Designing a minibinder for a Shinella phage tail assembly protein

Target, possibly one domain of the protein: MATETIAFSRKVEYGDQTFTAITLREMEAGDYFDAAALVRENASRAELEAQVAAICADVPFALIRKLRPADIVKVSRWYDRQWEGEKSEGDGDDVEDPSTAGAAGQPS

Starting binder: MERELREALRLFRRALRRLPRDYVERFAEVVTRGFYRKPSPESFKVYLANVFYRVYARFEELGLEPISEEERERVWRAFVRAFRRYLRRRRRR

All structures and binding outcomes here are computer predictions, not measurements.

Problem 1. The starting binder is the first incumbent, the best design so far. On its third helix, R54 lies against target L38, V39 and F61, forms a salt bridge with target E47 and hydrogen-bonds to target Q51. Binder R58 bonds to the target backbone at L38 and V39 and touches target R40. What do R54Y and R58N do together?

Solution. They are predicted to destabilize the complex greatly, leaving no reliable placement for the binder. Losing both arginines' polar contacts may be responsible, but the blame cannot be divided.

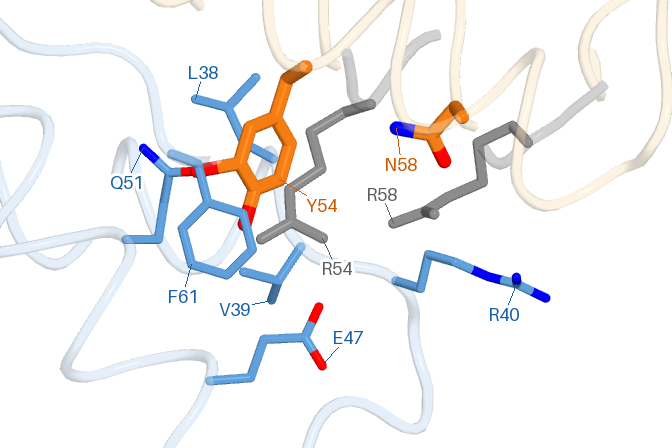
R54Y and R58N near target L38, V39, R40, E47, Q51 and F61, with old side chains gray, new ones orange and target residues blue. In every panel, a dashed line is a polar contact in that particular model; some don't hold up in repeat predictions, and the text doesn't count them.

Problem 2. Binder A49, also on helix 3, has no lasting target contact. How does A49E fare?

Solution. The variant is predicted to bind more weakly. E49 hydrogen-bonds to target Y14 and touches target P60, but binder N50 and R54 lose their bonds to target Q51, and R54 leaves target F61. The gains perhaps fail to cover those losses.

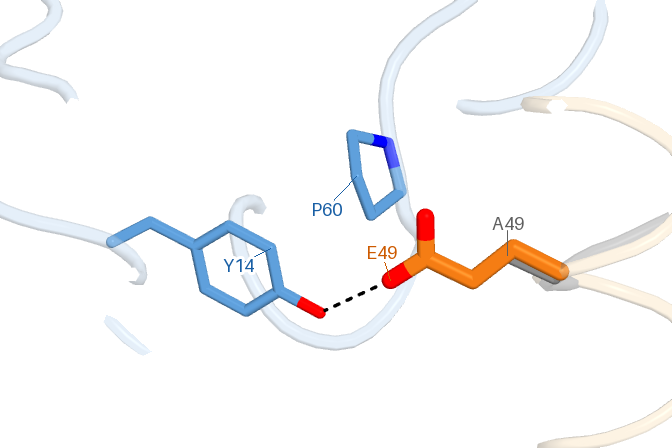
A49E with target Y14 and P60.

Problem 3. Binder R72 and F79, on helix 4, make no consistent contact with the target. What follows from R72A with F79L?

Solution. The pair is expected to hurt badly, and the binding arrangement becomes uncertain. Interface contacts do not explain this; the binder's own fold may be disturbed.

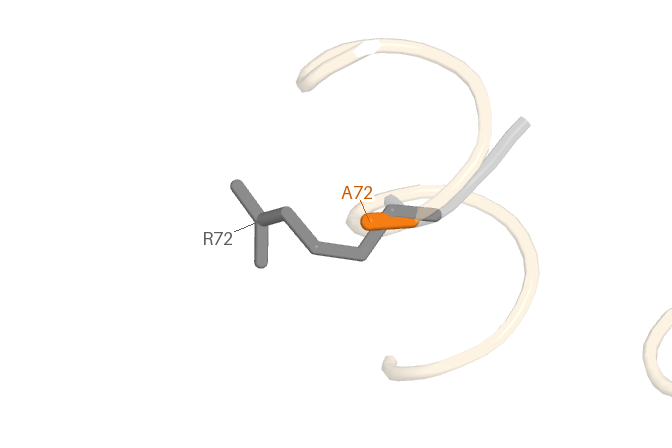
R72A, with no target residue close enough to draw.

Problem 4. Binder R33, on helix 2, forms a salt bridge with target D34, while binder P41, on helix 3, stays off the target. What about R33N with P41V?

Solution. This design is predicted to bind more tightly and becomes the incumbent. N33 hydrogen-bonds to target D34 and rests against it, while V41 remains out of contact. A closer fit or a more regular helix could explain the gain; neither replacement is tested alone.

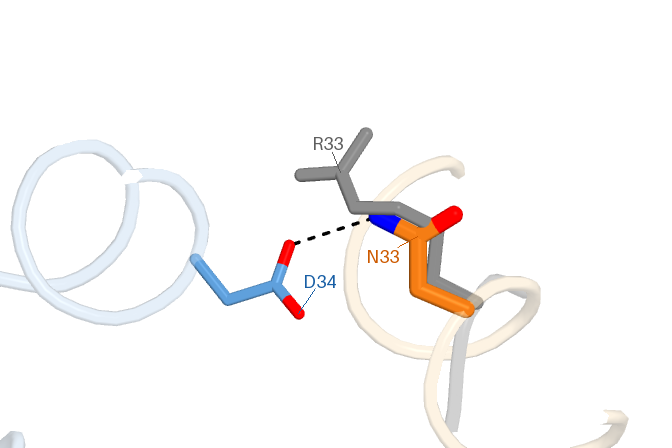
R33N with target D34.

Problem 5. In the incumbent, R26 on helix 2 pairs with target E41, and E61 on helix 3 touches and pairs with target R40. What is the effect of R26Y with E61A?

Solution. Much weaker binding is predicted, with no dependable docked structure. Two salt bridges are removed at once, and either replacement could be responsible.

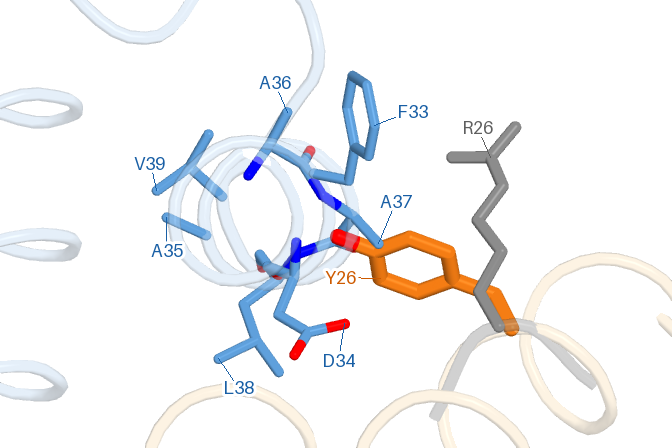
R26Y laid onto the incumbent's pose, near target residues F33 to V39.

Problem 6. Binder R37, on helix 2, forms salt bridges with target E28 and D31. Binder K38, in the following loop, pairs with target D58 and bonds to the backbone of target I55. Both lie near the like-charged target R25. How do R37K and K38M fare?

Solution. They are predicted to destabilize the complex. K37 keeps both salt bridges, but M38 only grazes target D58, and binder Y47 leaves target I55. The lost charge at binder position 38 is the likelier cause.

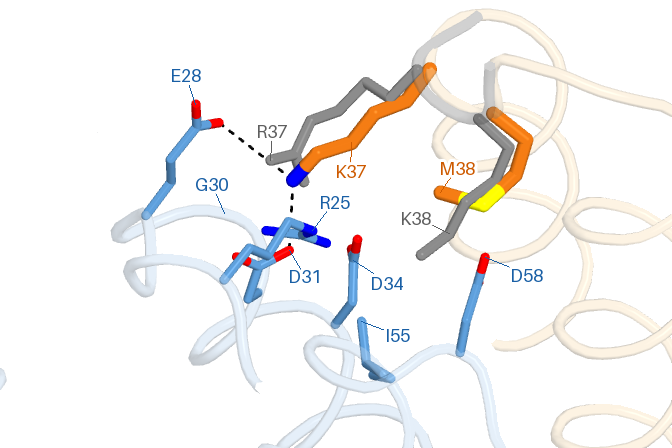
R37K and K38M with target R25, E28, D31, I55 and D58.

Problem 7. Binder Y47, on helix 3, hydrogen-bonds to target D34 and leans on target I55. What if Y47D accompanies M in place of the many-contact arginine, R54M?

Solution. The variant is predicted to bind far more weakly. D47 makes no lasting contact, and M54 retains only target L38 and F61. A short acid seems ill suited beside target D34, though the lost polar bonds of R54 may matter too.

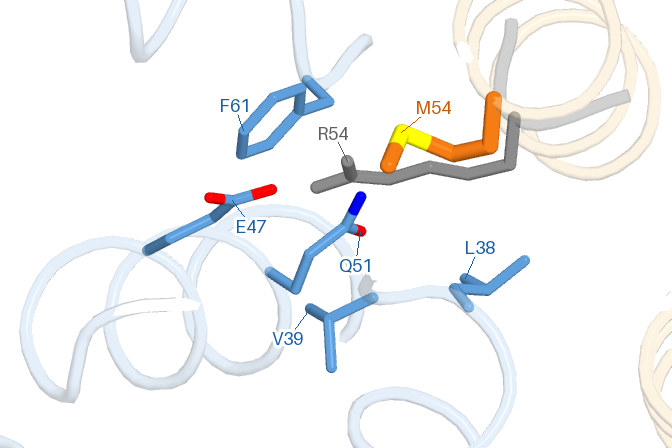
R54M with target L38, V39, E47, Q51 and F61.

Problem 8. Binder N33 bonds to target D34, and binder E61 pairs with target R40. What do N33M and E61I do?

Solution. They are expected to hurt severely, and the binder finds no convincing position. Neither hydrophobic side chain can reproduce the polar bond it replaces, which may be why.

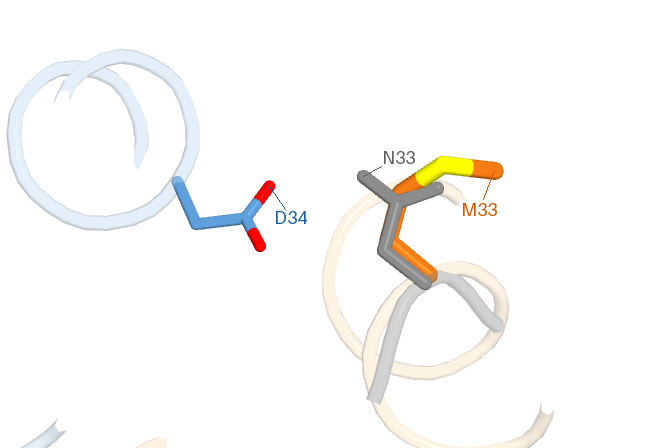
N33M with target D34.

Problem 9. Binder R26 pairs with target E41, and binder K38 with target D58. How does R26M with K38Q compare with the incumbent?

Solution. It is predicted to destabilize the complex greatly. M26 settles against target A37, and Q38 scarcely reaches target D58. A new bond from binder S43 to that aspartate apparently cannot make up for two lost salt bridges.

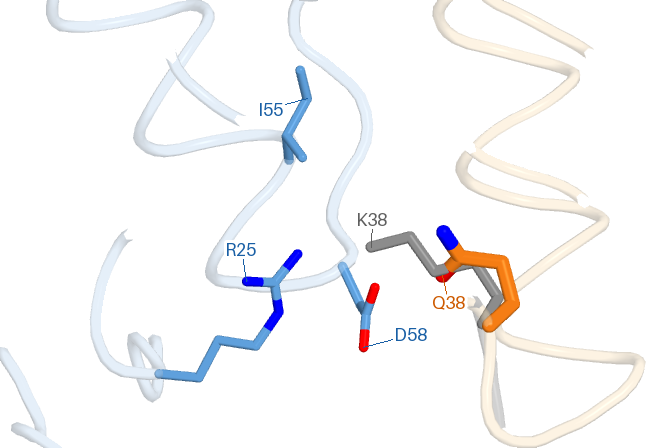
K38Q with target R25, I55 and D58.

Problem 10. Binder R37 faces target E28 and D31, but also target R25. What does R37Y do alone?

Solution. Weaker binding is predicted. Y37 merely brushes target R25 and D31, suggesting that the salt bridges are worth more than relief from the nearby positive charge.

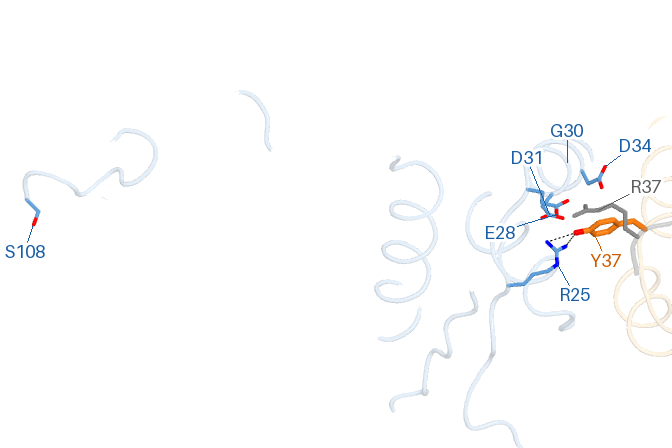
R37Y with target R25, E28, D31 and D34.

Problem 11. Binder R54 pairs with target E47, and binder E61 with target R40. What happens when R54E and E61K reverse both charges?

Solution. The reversal is expected to hurt. E54 keeps target L38 and Q51 but loses target V39 and F61, and probably repels target E47. K61 falls out of contact.

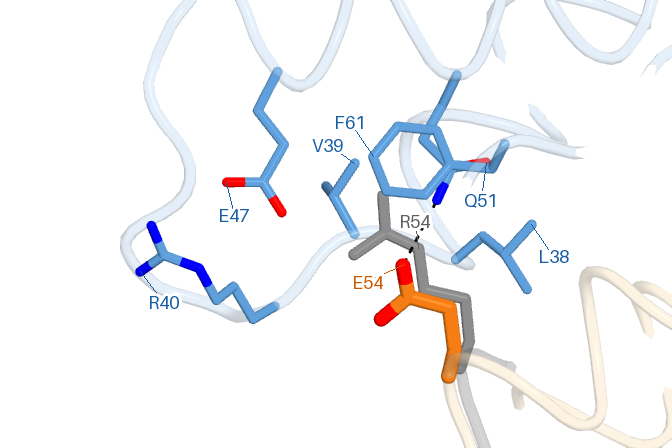
R54E with target L38, V39, R40, E47, Q51 and F61.

Problem 12. What does E61L do alone, given binder E61's salt bridge with target R40?

Solution. Predicted binding is about the same, so the incumbent stays. L61 makes no lasting contact, while binder Y23 and R58 engage target E41, perhaps compensating. The bridge looks dispensable, which turns suspicion toward R26Y and N33M in trials 5 and 8.

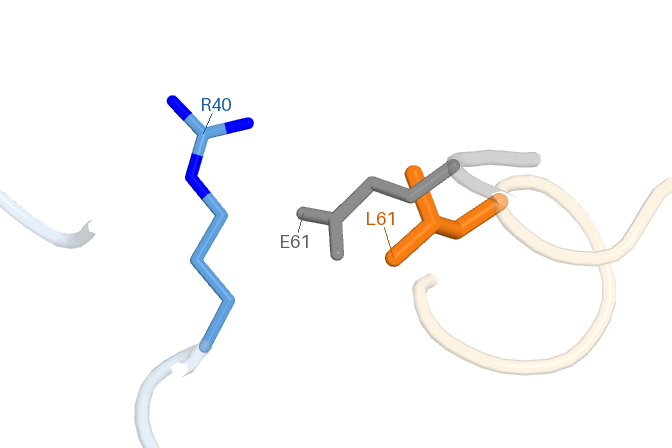
E61L with target R40.

Problem 13. Binder N50, on helix 3, hydrogen-bonds to target Q51 and the target backbone at V59 and F61. Binder R54 also bonds to target Q51. What comes of N50M with R54M?

Solution. The pair is predicted to destabilize the complex severely, and no trustworthy arrangement emerges. Methionines probably cannot sustain this hydrogen-bond network, though their separate costs are unknown.

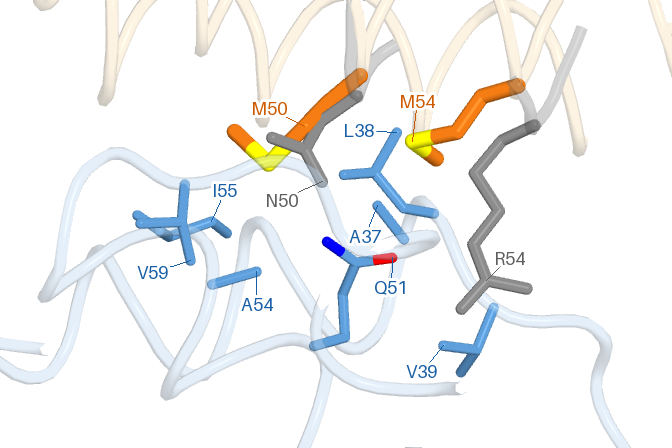
N50M and R54M laid onto the incumbent's pose, near target L38, V39, Q51, I55 and V59.

Problem 14. Binder R58 bonds to the target backbone at L38 and V39 and touches target R40. How does R58Q fare?

Solution. This variant is predicted to bind far more weakly. Q58 loses touch with the target, binder R54 loses target E47 and Q51, and binder N50 also loses target Q51. The long arginine seems to steady its neighbours' contacts.

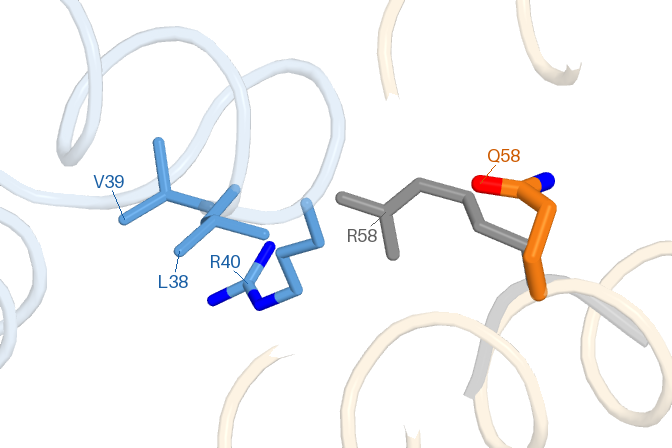
R58Q with target L38, V39 and R40.

Problem 15. Binder S43, on helix 3, rests against target D58. What does S43R do?

Solution. It is expected to make little difference and is not kept. R43 adds a salt bridge with target D58, but binder N50 loses its bond to target Q51, and the two changes may cancel.

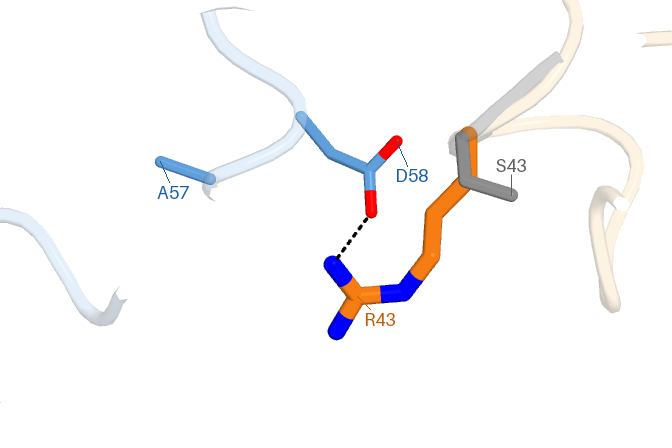
S43R with target A57 and D58.

Problem 16. Binder R54 and R58 both hold the target around L38 and V39. What follows from R54N with R58G?

Solution. Weaker binding is predicted. N54 keeps only target L38 and Q51, and G58 makes no contact, while binder R26 and V51 gain contacts with target A37 and L38, respectively. Those gains might explain why the predicted loss is smaller than for R58Q.

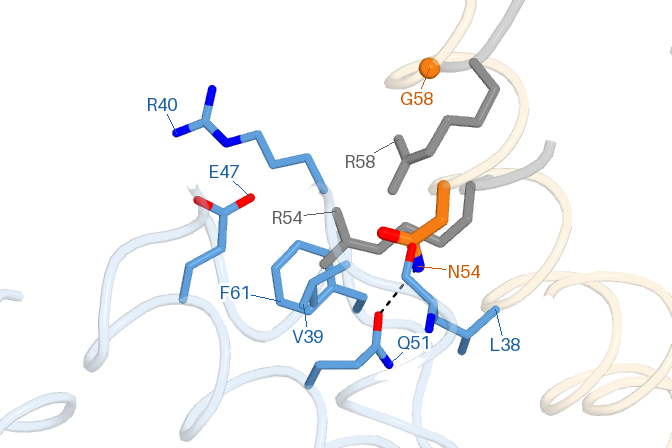
R54N and R58G with target L38, V39, R40, E47, Q51 and F61.

Problem 17. Neither binder A49 nor binder R77, on helix 4, has a lasting target contact. What do A49E and R77E do together?

Solution. They are predicted to stabilize the complex, and both enter the incumbent. E49 again reaches target Y14 and P60, this time without costing other contacts, while E77 stays off the target. The contrast with trial 2 could come from R77E or from the intervening R33N and P41V, so A49E cannot take sole credit.

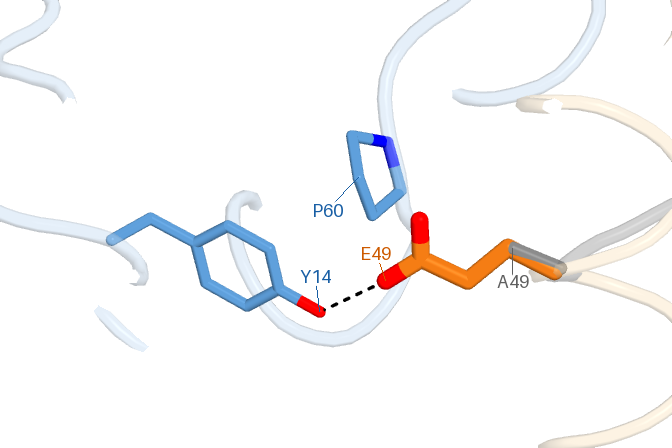
A49E with target Y14 and P60.

Problem 18. Binder R54 still touches target L38, V39 and F61 and bonds to target E47 and Q51. How does R54W fare?

Solution. The design is predicted to bind more tightly and becomes the incumbent. W54 gives up the salt bridge but keeps the hydrophobic contacts and the hydrogen bond to target Q51. Binder V51 now meets target L38, and binder Y53 rests against target R65. The broad indole probably covers the hydrophobic patch better while still donating a hydrogen bond.

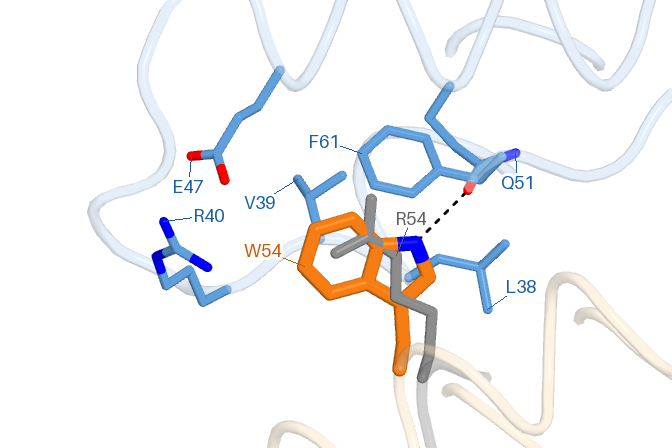
R54W with target L38, V39, R40, E47, Q51 and F61.

Problem 19. Binder W54 covers target L38, V39 and F61 and bonds to target Q51. What does W54M do?

Solution. It is expected to hurt. M54 touches the same hydrophobic residues, but neither it nor binder N50 bonds to target Q51. Hydrophobicity alone seems insufficient here.

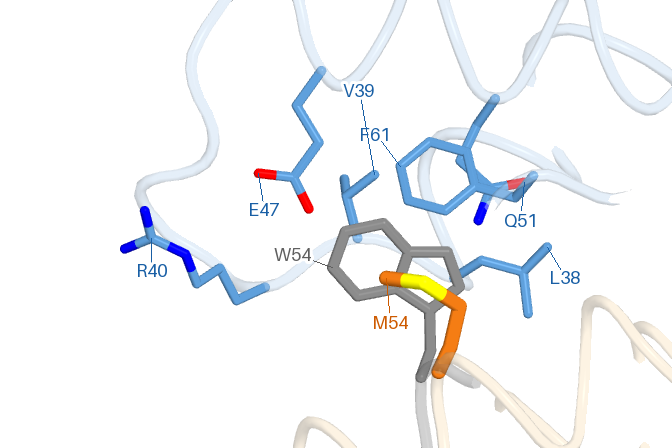
W54M with target L38, V39, R40, E47, Q51 and F61.

The best design carries R33N, P41V, A49E, R54W and R77E. Its interface is confidently modelled, and it is predicted to bind far more tightly than the starting binder.

Final binder: MERELREALRLFRRALRRLPRDYVERFAEVVTNGFYRKPSVESFKVYLENVFYWVYARFEELGLEPISEEERERVWEAFVRAFRRYLRRRRRR

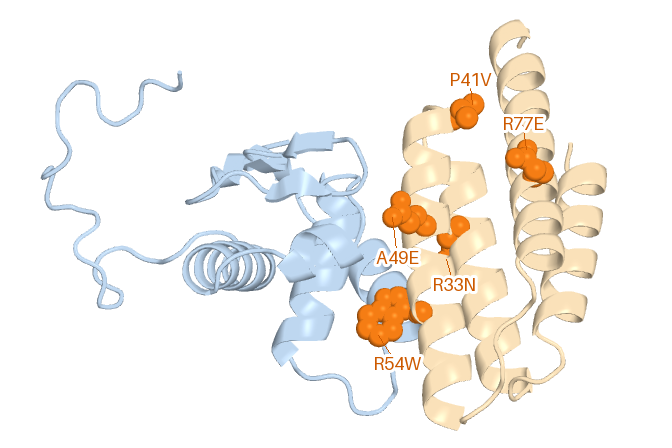
The final complex, with the target pale blue, the binder pale orange and side chains that differ from the start as orange spheres.

The predictions favor an interface carried by binder helices 2 and 3. At binder position 54 they favor a large side chain that covers target L38, V39 and F61 and hydrogen-bonds to target Q51, with tryptophan the best tried. Around it, they favor keeping binder R58 and N50 for the target backbone, and binder Y47 for target D34 and I55, although only R58 is tested alone. Binder F27, V30, V46 and Y53 supply further packing, but are never varied.

The target's acidic residues appear to want positive partners: binder position 37 for target E28 and D31 and, on evidence from paired replacements, binder 38 for target D58 and binder 26 for target E41. Binder N33 and E49 belong to favored combinations, while positions 43 and 61 tolerate some change. The predictions argue against removing those positive charges, shortening R58, placing acids at binder 47 or 54, trading hydrogen bonds for purely hydrophobic contacts, and assuming that residues away from the interface can be changed freely.